Designing a nanobody against a bacterial cell wall hydrolase

The target is a cell wall hydrolase from Glaesserella parasuis, or possibly one domain of it.

Target sequence: MQNISFTEQILYHAKRSEPHESCGFVVSKGGELRYFPCENVAVDPINHFEISPDDWIRAESVGEIVAVVHSHPDSENEKGLPYLSTADRECQVRLNLPFWLACSGKLQKFRPI

Starting nanobody (VHH): QLQLVESGGGLVQPGGSLRLSCEASGSTSSISYTAWYRQAPGKQRELVAWILKNGLTNYADSVKGRFTISRDNAKNTVYLQMNSLRPEDTAIYYCAAVIVRRNIKTEHWGKGTPVTVSS

Modelled complex:
Amino acid sequence: MQNISFTEQILYHAKRSEPHESCGFVVSKGGELRYFPCENVAVDPINHFEISPDDWIRAESVGEIVAVVHSHPDSENEKGLPYLSTADRECQVRLNLPFWLACSGKLQKFRPI
Amino acid sequence: QLQLVESGGGLVQPGGSLRLSCEASGSTSSISYTAWYRQAPGKQRELVAWILKNGLTNYADSVKGRFTISRDNAKNTVYLQMNSLRPEDTAIYYCAAVIVRRNIKTEHWGKGTPVTVSS
């Protein structure tokens, strides 16, 4: 029986997804935070993430979306970058949601600008 | 029954503009999102843009900055404004209205409206 927190679920999903970026949502239901993992549907999932509209709708049916989550995976010779790219920040501005970033076994939170 | 009628396609020169319309009738309040797809000859159908019931939008990278999806709820119509058109935008454009309930996805498709971008 596995007893792991939702933040541990985020990091596990990021690791399991390598070399692809993982993505998903942090959802609040009844005051409890949960991880809603999503399939990364980007054309280039090694370098980008994209969440389908199906998964947006499904996550909203679970509860209130409070953050978008994605990862920057490590490569064979490089660690993933521990900050949001310019493209990530542009996406965050459009969505007006916090972004959480899983990188090298750590989870960082970035508020919208 | 939910039905979709696309319009606005045609022949246009490179750099030109077109506005596609997707008018929905029937049980429109149940629609979770509306999307535009396109299919060029010999290619797979690709997602172009979508708009959720709550108004959130997204675009394929190939059209970002040139195409705008929008909705007029009073007319039950979703639009795709296509600017700065290129020959590679030539395709049949399809509107899809999608209902998503928990584990079930139901898609309703229009018949398509052809767009040709050519000198």

The target's site is mostly helical, with nonpolar P53, W56, I57 and L95 alongside charged D54, R58, E60 and R94. A loop adds E50 and I51. Numbering is sequential along each chain, and substitutions always belong to the binder. All structures and binding outcomes here are computed predictions, not measurements.

Q: What is the expected effect of S32→I, Y33→Q, W50→F and R102→D? In CDR1, S32 rests against target I57, while Y33 contacts target P53 and hydrogen-bonds to D54. CDR2's W50 covers target P53 and W56, and CDR3's R102 grazes target R58.

A: Binding is expected to fall sharply, so the starting design stays. The variant cannot be placed reliably. Changing two aromatic residues around target P53 may be responsible.

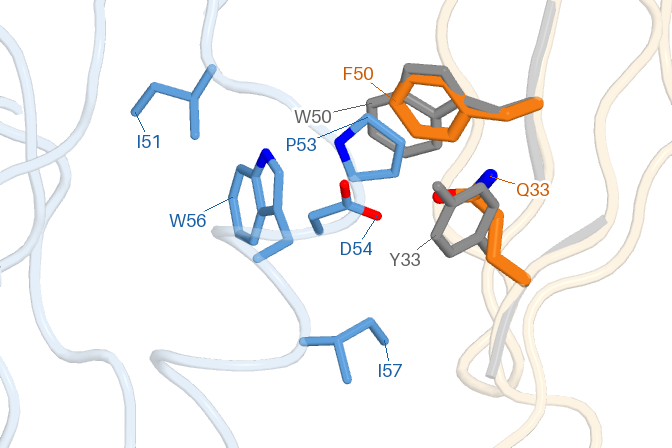
Y33→Q and W50→F overlaid on the earlier pose, with old side chains gray, new ones orange and target residues, including P53, D54 and W56, blue. Each close-up shows one of several predicted models, with close polar atoms joined by dashes; the text follows the consensus of the predictions, so the two can differ.

Q: How does a variant with Y33→W, N54→Y and V100→Y compare with the start? Y33 bonds to target D54, N54 in CDR2 hydrogen-bonds to target E60, and V100 in CDR3 touches target I57.

A: It probably underperforms by a wide margin and is dropped. No dependable binding mode emerges. Each side chain grows, so crowding is plausible.

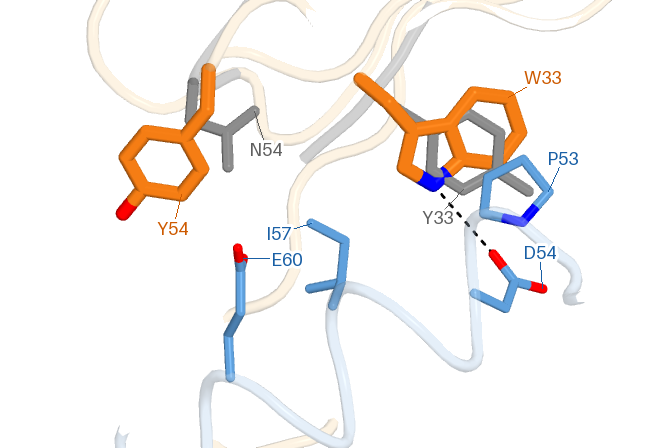
Y33→W and N54→Y with target P53, D54, I57 and E60.

Q: Would T28→I make a stronger or weaker candidate? T28, in CDR1, has no consistent contact with the target.

A: Neither; predicted binding seems equivalent, and the start is retained. Isoleucine also stays out of contact, which likely explains the tie.

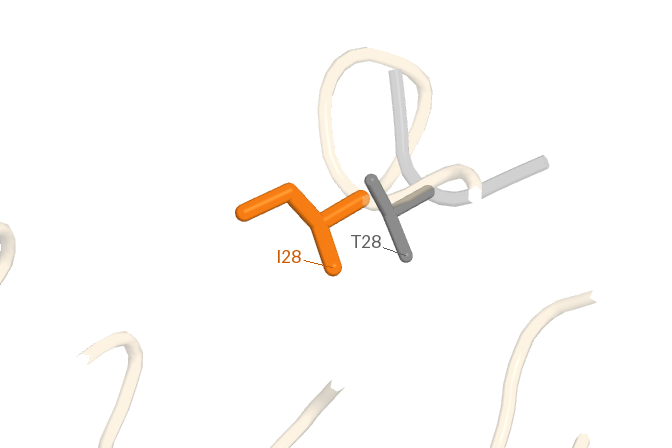
T28→I, with no target residue near enough to show.

Q: What should V100→Y alone do to binding? The valine lies against target I57.

A: It is expected to enhance binding, and this becomes the best design so far. Tyrosine keeps the contact with target I57, leans on D54 and hydrogen-bonds to D54 and R58. A ring with a polar tip appears to suit this mixed nonpolar and charged patch. The earlier triple's loss therefore probably involves Y33→W or N54→Y.

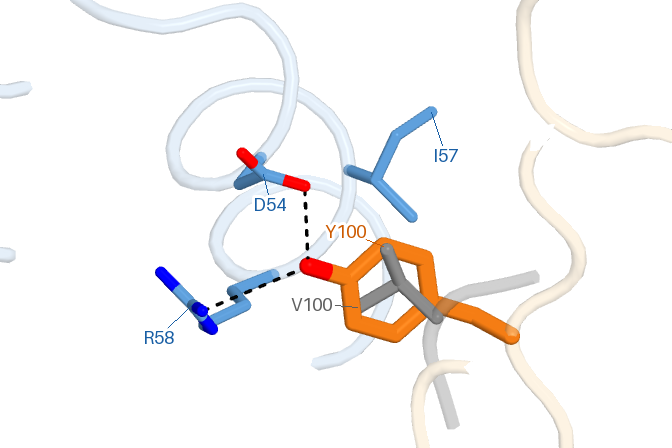
V100→Y with target D54, I57 and R58.

Q: How do K53→R in CDR2 and N103→G and I104→V in CDR3 fare against the best design so far? Of the old residues, only N103 reaches the target, brushing S61.

A: The variant probably matches it and is not kept. None of the new residues makes a lasting contact, suggesting that the touch on target S61 is dispensable.

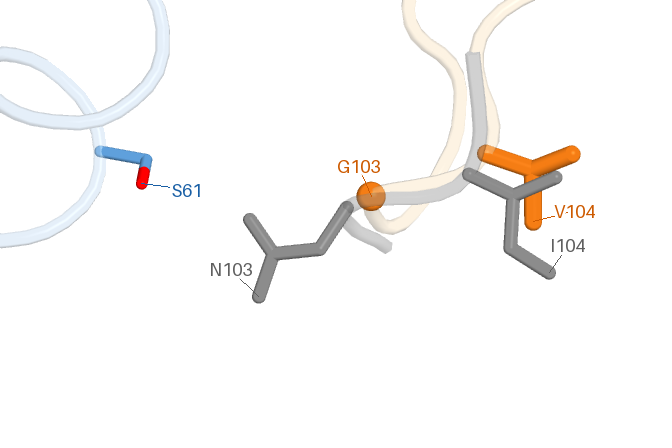
N103→G and I104→V with target S61.

Q: Would S32→D, I99→V, Y100→F and N103→G strengthen or weaken the candidate? S32 meets target I57, Y100 engages target D54, I57 and R58, and N103 skims target S61. CDR3's I99 has no regular partner.

A: Weaken it, the prediction suggests, so they are discarded. The binder sits differently, with D32 on target P53 and F100 on target P53 and W56. Losing the tyrosine hydroxyl may release a polar anchor, though this step does not isolate it.

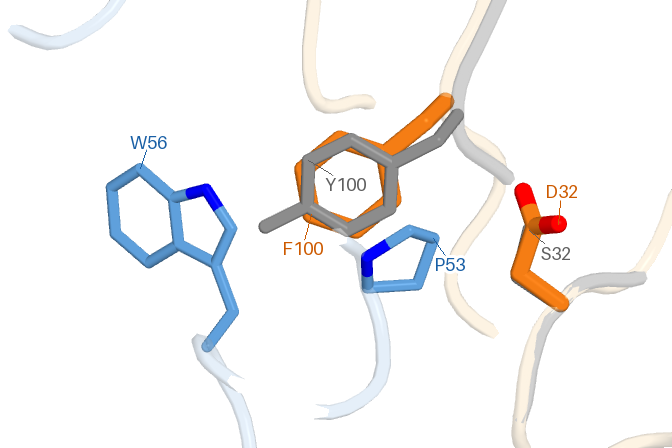
Y100→F and S32→D near target P53 and W56, with the old binder overlaid on the new pose.

Q: What effect is expected from S32→D, V98→F and N103→G? S32 contacts target I57, while CDR3's V98 and N103 lightly touch target D54 and S61, respectively.

A: Binding is expected to diminish greatly, and the set is rejected. The binder's placement becomes uncertain, so contacts cannot explain the loss, although phenylalanine may be too bulky at 98.

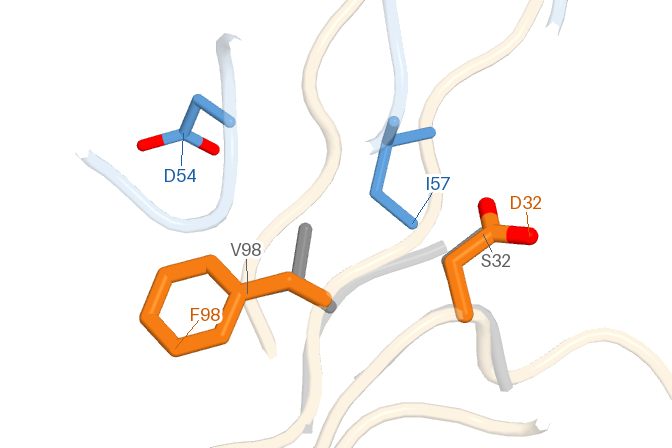
S32→D and V98→F overlaid on the earlier pose near target D54 and I57.

Q: How does a variant with K53→R, V98→F and I99→V compare with the best design so far? V98 grazes target D54, and the other two lack steady contacts.

A: It probably underperforms and is set aside. None of the new residues holds the target. Both variants containing F98 lose ground, hinting that the ring disturbs CDR3, but neither tests it alone.

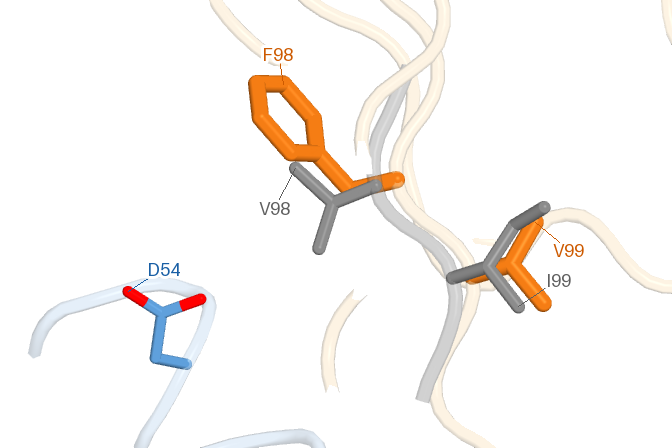
V98→F and I99→V with target D54.

Q: Is the candidate stronger or weaker with L52→V, N58→E and Y100→K? In CDR2, L52 lies against target P53 and W56, and N58 now hydrogen-bonds to target E50. Y100 bonds to target D54 and R58.

A: Far weaker in prediction, so Y100 and its neighbors stay as they are. No trustworthy complex results. Valine may leave a gap, glutamate may repel target E50, and lysine may repel target R58.

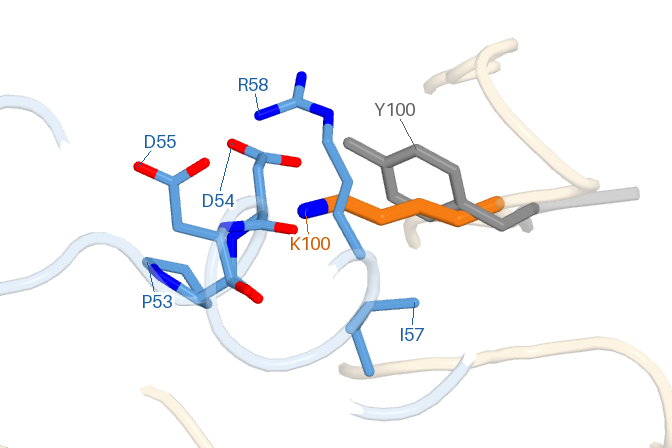
Y100→K overlaid on the earlier pose near target D54, I57 and R58.

Q: What is the expected effect of T28→I, S32→D and Y100→H? T28 has no stable partner, S32 touches target I57, and Y100 spans target D54, I57 and R58.

A: Binding is expected to improve, and all three carry forward. D32 still meets target I57. H100 hydrogen-bonds to target D54 and nestles against D54, I57 and R58. A smaller polar ring may fit well here, but the gain belongs to the combination.

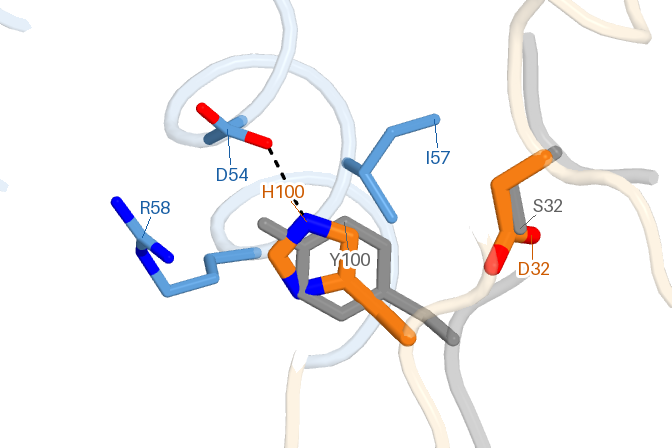
Y100→H and S32→D with target D54, I57 and R58.

Q: How do K53→R, N54→K, Y59→N and N103→G measure up against this new design? N54 hydrogen-bonds to target E60, while K53, CDR2's Y59 and N103 make no persistent contact.

A: The variant probably outperforms it and becomes the best design so far. K54 only brushes target E60, and the others remain unengaged. Added positive charge might suit the nearby acid, but the contacts do not explain the gain.

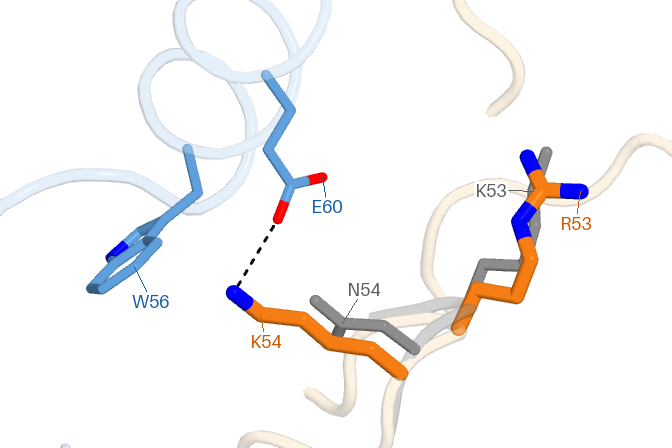
N54→K and K53→R with target W56 and E60.

Q: Would L56→F, N58→E and H100→D give a stronger or weaker candidate? CDR2's L56 rests on target W56 and L95, N58 hydrogen-bonds to target E50 and R94, and H100 bonds to target D54.

A: Much weaker, it seems from the model, and none is kept. F56 retains its partners and E58 forms a salt bridge with target R94. Binder Y33 and L47 gain contacts with target I57 and P53, respectively. However, D100 touches only target I57, and binder K105 no longer presses against target D54. Placing acids near target D54 and E50 may outweigh the gains.

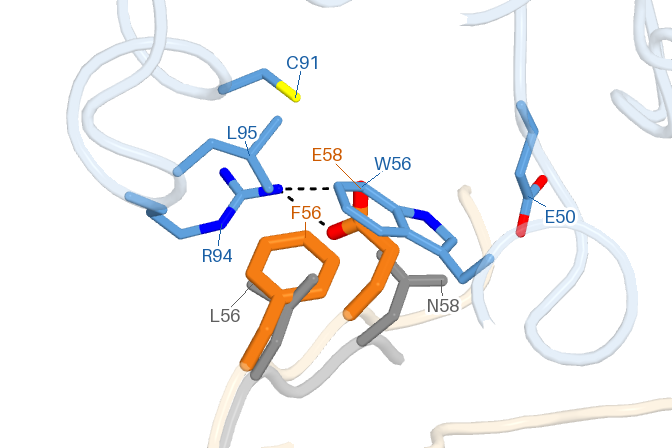
L56→F and N58→E with target E50, W56, R94 and L95.

Q: What should K54→S do to binding? The lysine just reaches target E60.

A: It is expected to have essentially no effect, and K54 stays. Serine makes no regular contact, so the lysine's charge appears unnecessary for the earlier gain.

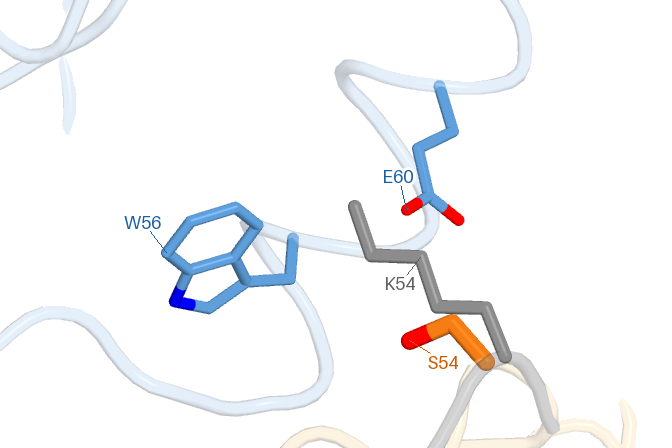
K54→S with target W56 and E60.

Q: How does a variant with K54→N, L56→D, N59→Y and H100→I compare with the best design so far? K54 skims target E60, L56 contacts target W56 and L95, N59 is unengaged, and H100 meets target D54, I57 and R58.

A: It probably falls far short and is dropped. The binder shifts, putting I100 on target P53 and W56, while the other three have no firm contact. Likely costs are a charge in place of nonpolar L56 and the loss of histidine's hydrogen bond.

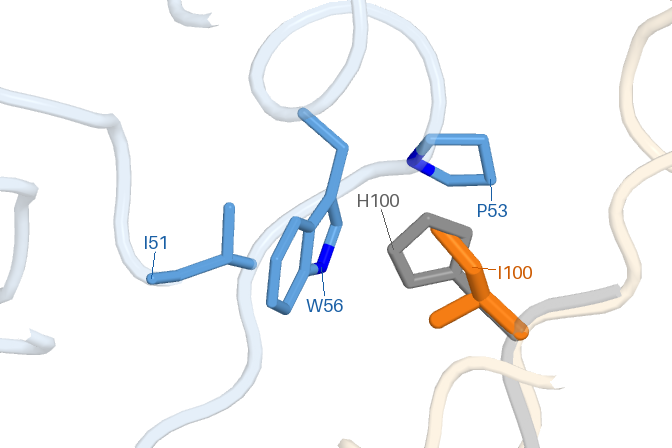
H100→I near target I51, P53 and W56, with the old binder overlaid on the new pose.

Q: Do D32→W, H100→Y and K105→N make a stronger or weaker candidate? D32 touches target I57, H100 hydrogen-bonds to target D54, and CDR3's K105 forms a salt bridge with that same aspartate.

A: A far weaker one is predicted, so the design is unchanged. No reliable arrangement is found. Since tyrosine works at 100 in an earlier design, suspicion falls on the bulky W32 or the lost salt bridge.

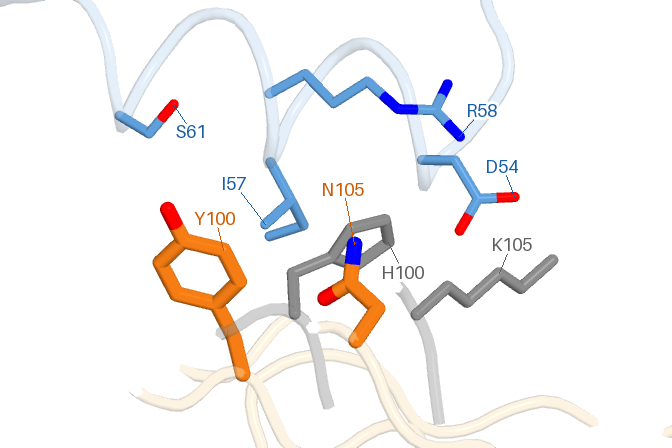
H100→Y and K105→N overlaid on the earlier pose near target D54, I57, R58 and S61.

Q: What effect is expected from Y33→F, W50→M, T57→W and H100→D? Y33 and H100 hydrogen-bond to target D54, W50 covers target P53 and W56, and CDR2's T57 has a backbone hydrogen bond with target R94.

A: Binding is expected to drop steeply, and the set is discarded. The complex is too uncertain to read. Removing a hydroxyl and adding an acid beside target D54 could both hurt, as could losing the broad ring at 50.

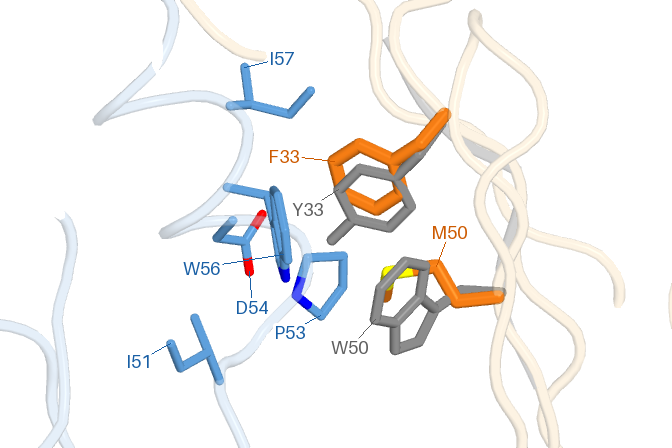
W50→M and Y33→F overlaid on the earlier pose near target P53, D54 and W56.

Q: How do W50→L, K54→Y and K105→N fare against the best design so far? W50 sits on target P53 and W56, K54 grazes target E60, and K105 pairs with target D54.

A: The variant probably does much worse and is not adopted. It has no convincing placement, perhaps because it gives up both an aromatic surface and a salt bridge.

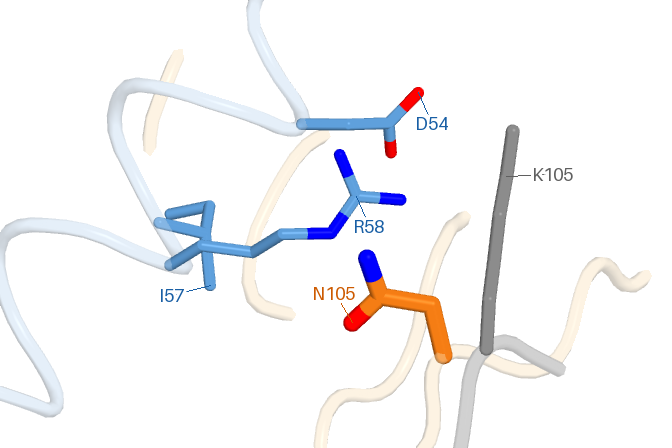
K105→N overlaid on the earlier pose near target D54, I57 and R58.

The best design overall carries T28→I, S32→D, K53→R, N54→K, Y59→N, V100→H and N103→G. It is predicted to bind far better than the start, and its interface is modelled with confidence.

Final sequence: QLQLVESGGGLVQPGGSLRLSCEASGSISSIDYTAWYRQAPGKQRELVAWILRKGLTNNADSVKGRFTISRDNAKNTVYLQMNSLRPEDTAIYYCAAVIHRRGIKTEHWGKGTPVTVSS

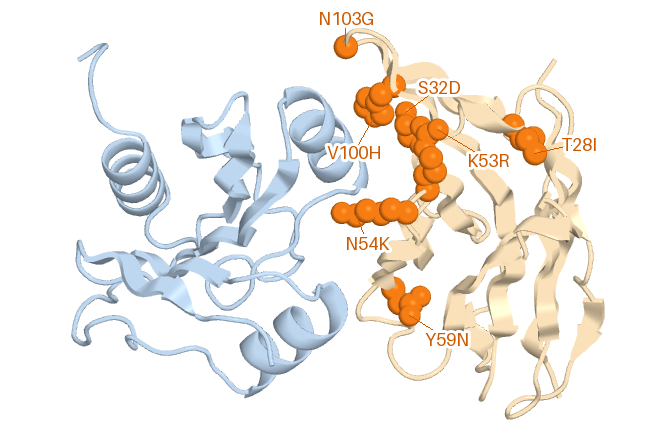
The final complex, with the target pale blue, the binder pale orange and side chains that differ from the start as orange spheres.

The predictions favor surrounding target D54 with hydrogen bonds from binder Y33 and H100 and a salt bridge from K105. The clearest evidence is for a polar ring at 100: tyrosine helps alone, and histidine belongs to a still better combination. They also favor keeping large nonpolar side chains at binder 50, 52 and 56, over target P53, W56 and L95. A small residue at binder 32 meets target I57, neutral N58 bonds to both target E50 and R94, and binder T57 adds a backbone bond to R94. Framework K64 lies near target R94, a possible repulsion that remains untested.

Binder positions 28, 53, 54, 103 and 104 appear to tolerate some change. The predictions disfavor combinations that put acids at binder 56, 58 or 100, add a bulky ring at 32 or 98, or replace Y33, W50 or K105, although none of those substitutions is tested alone.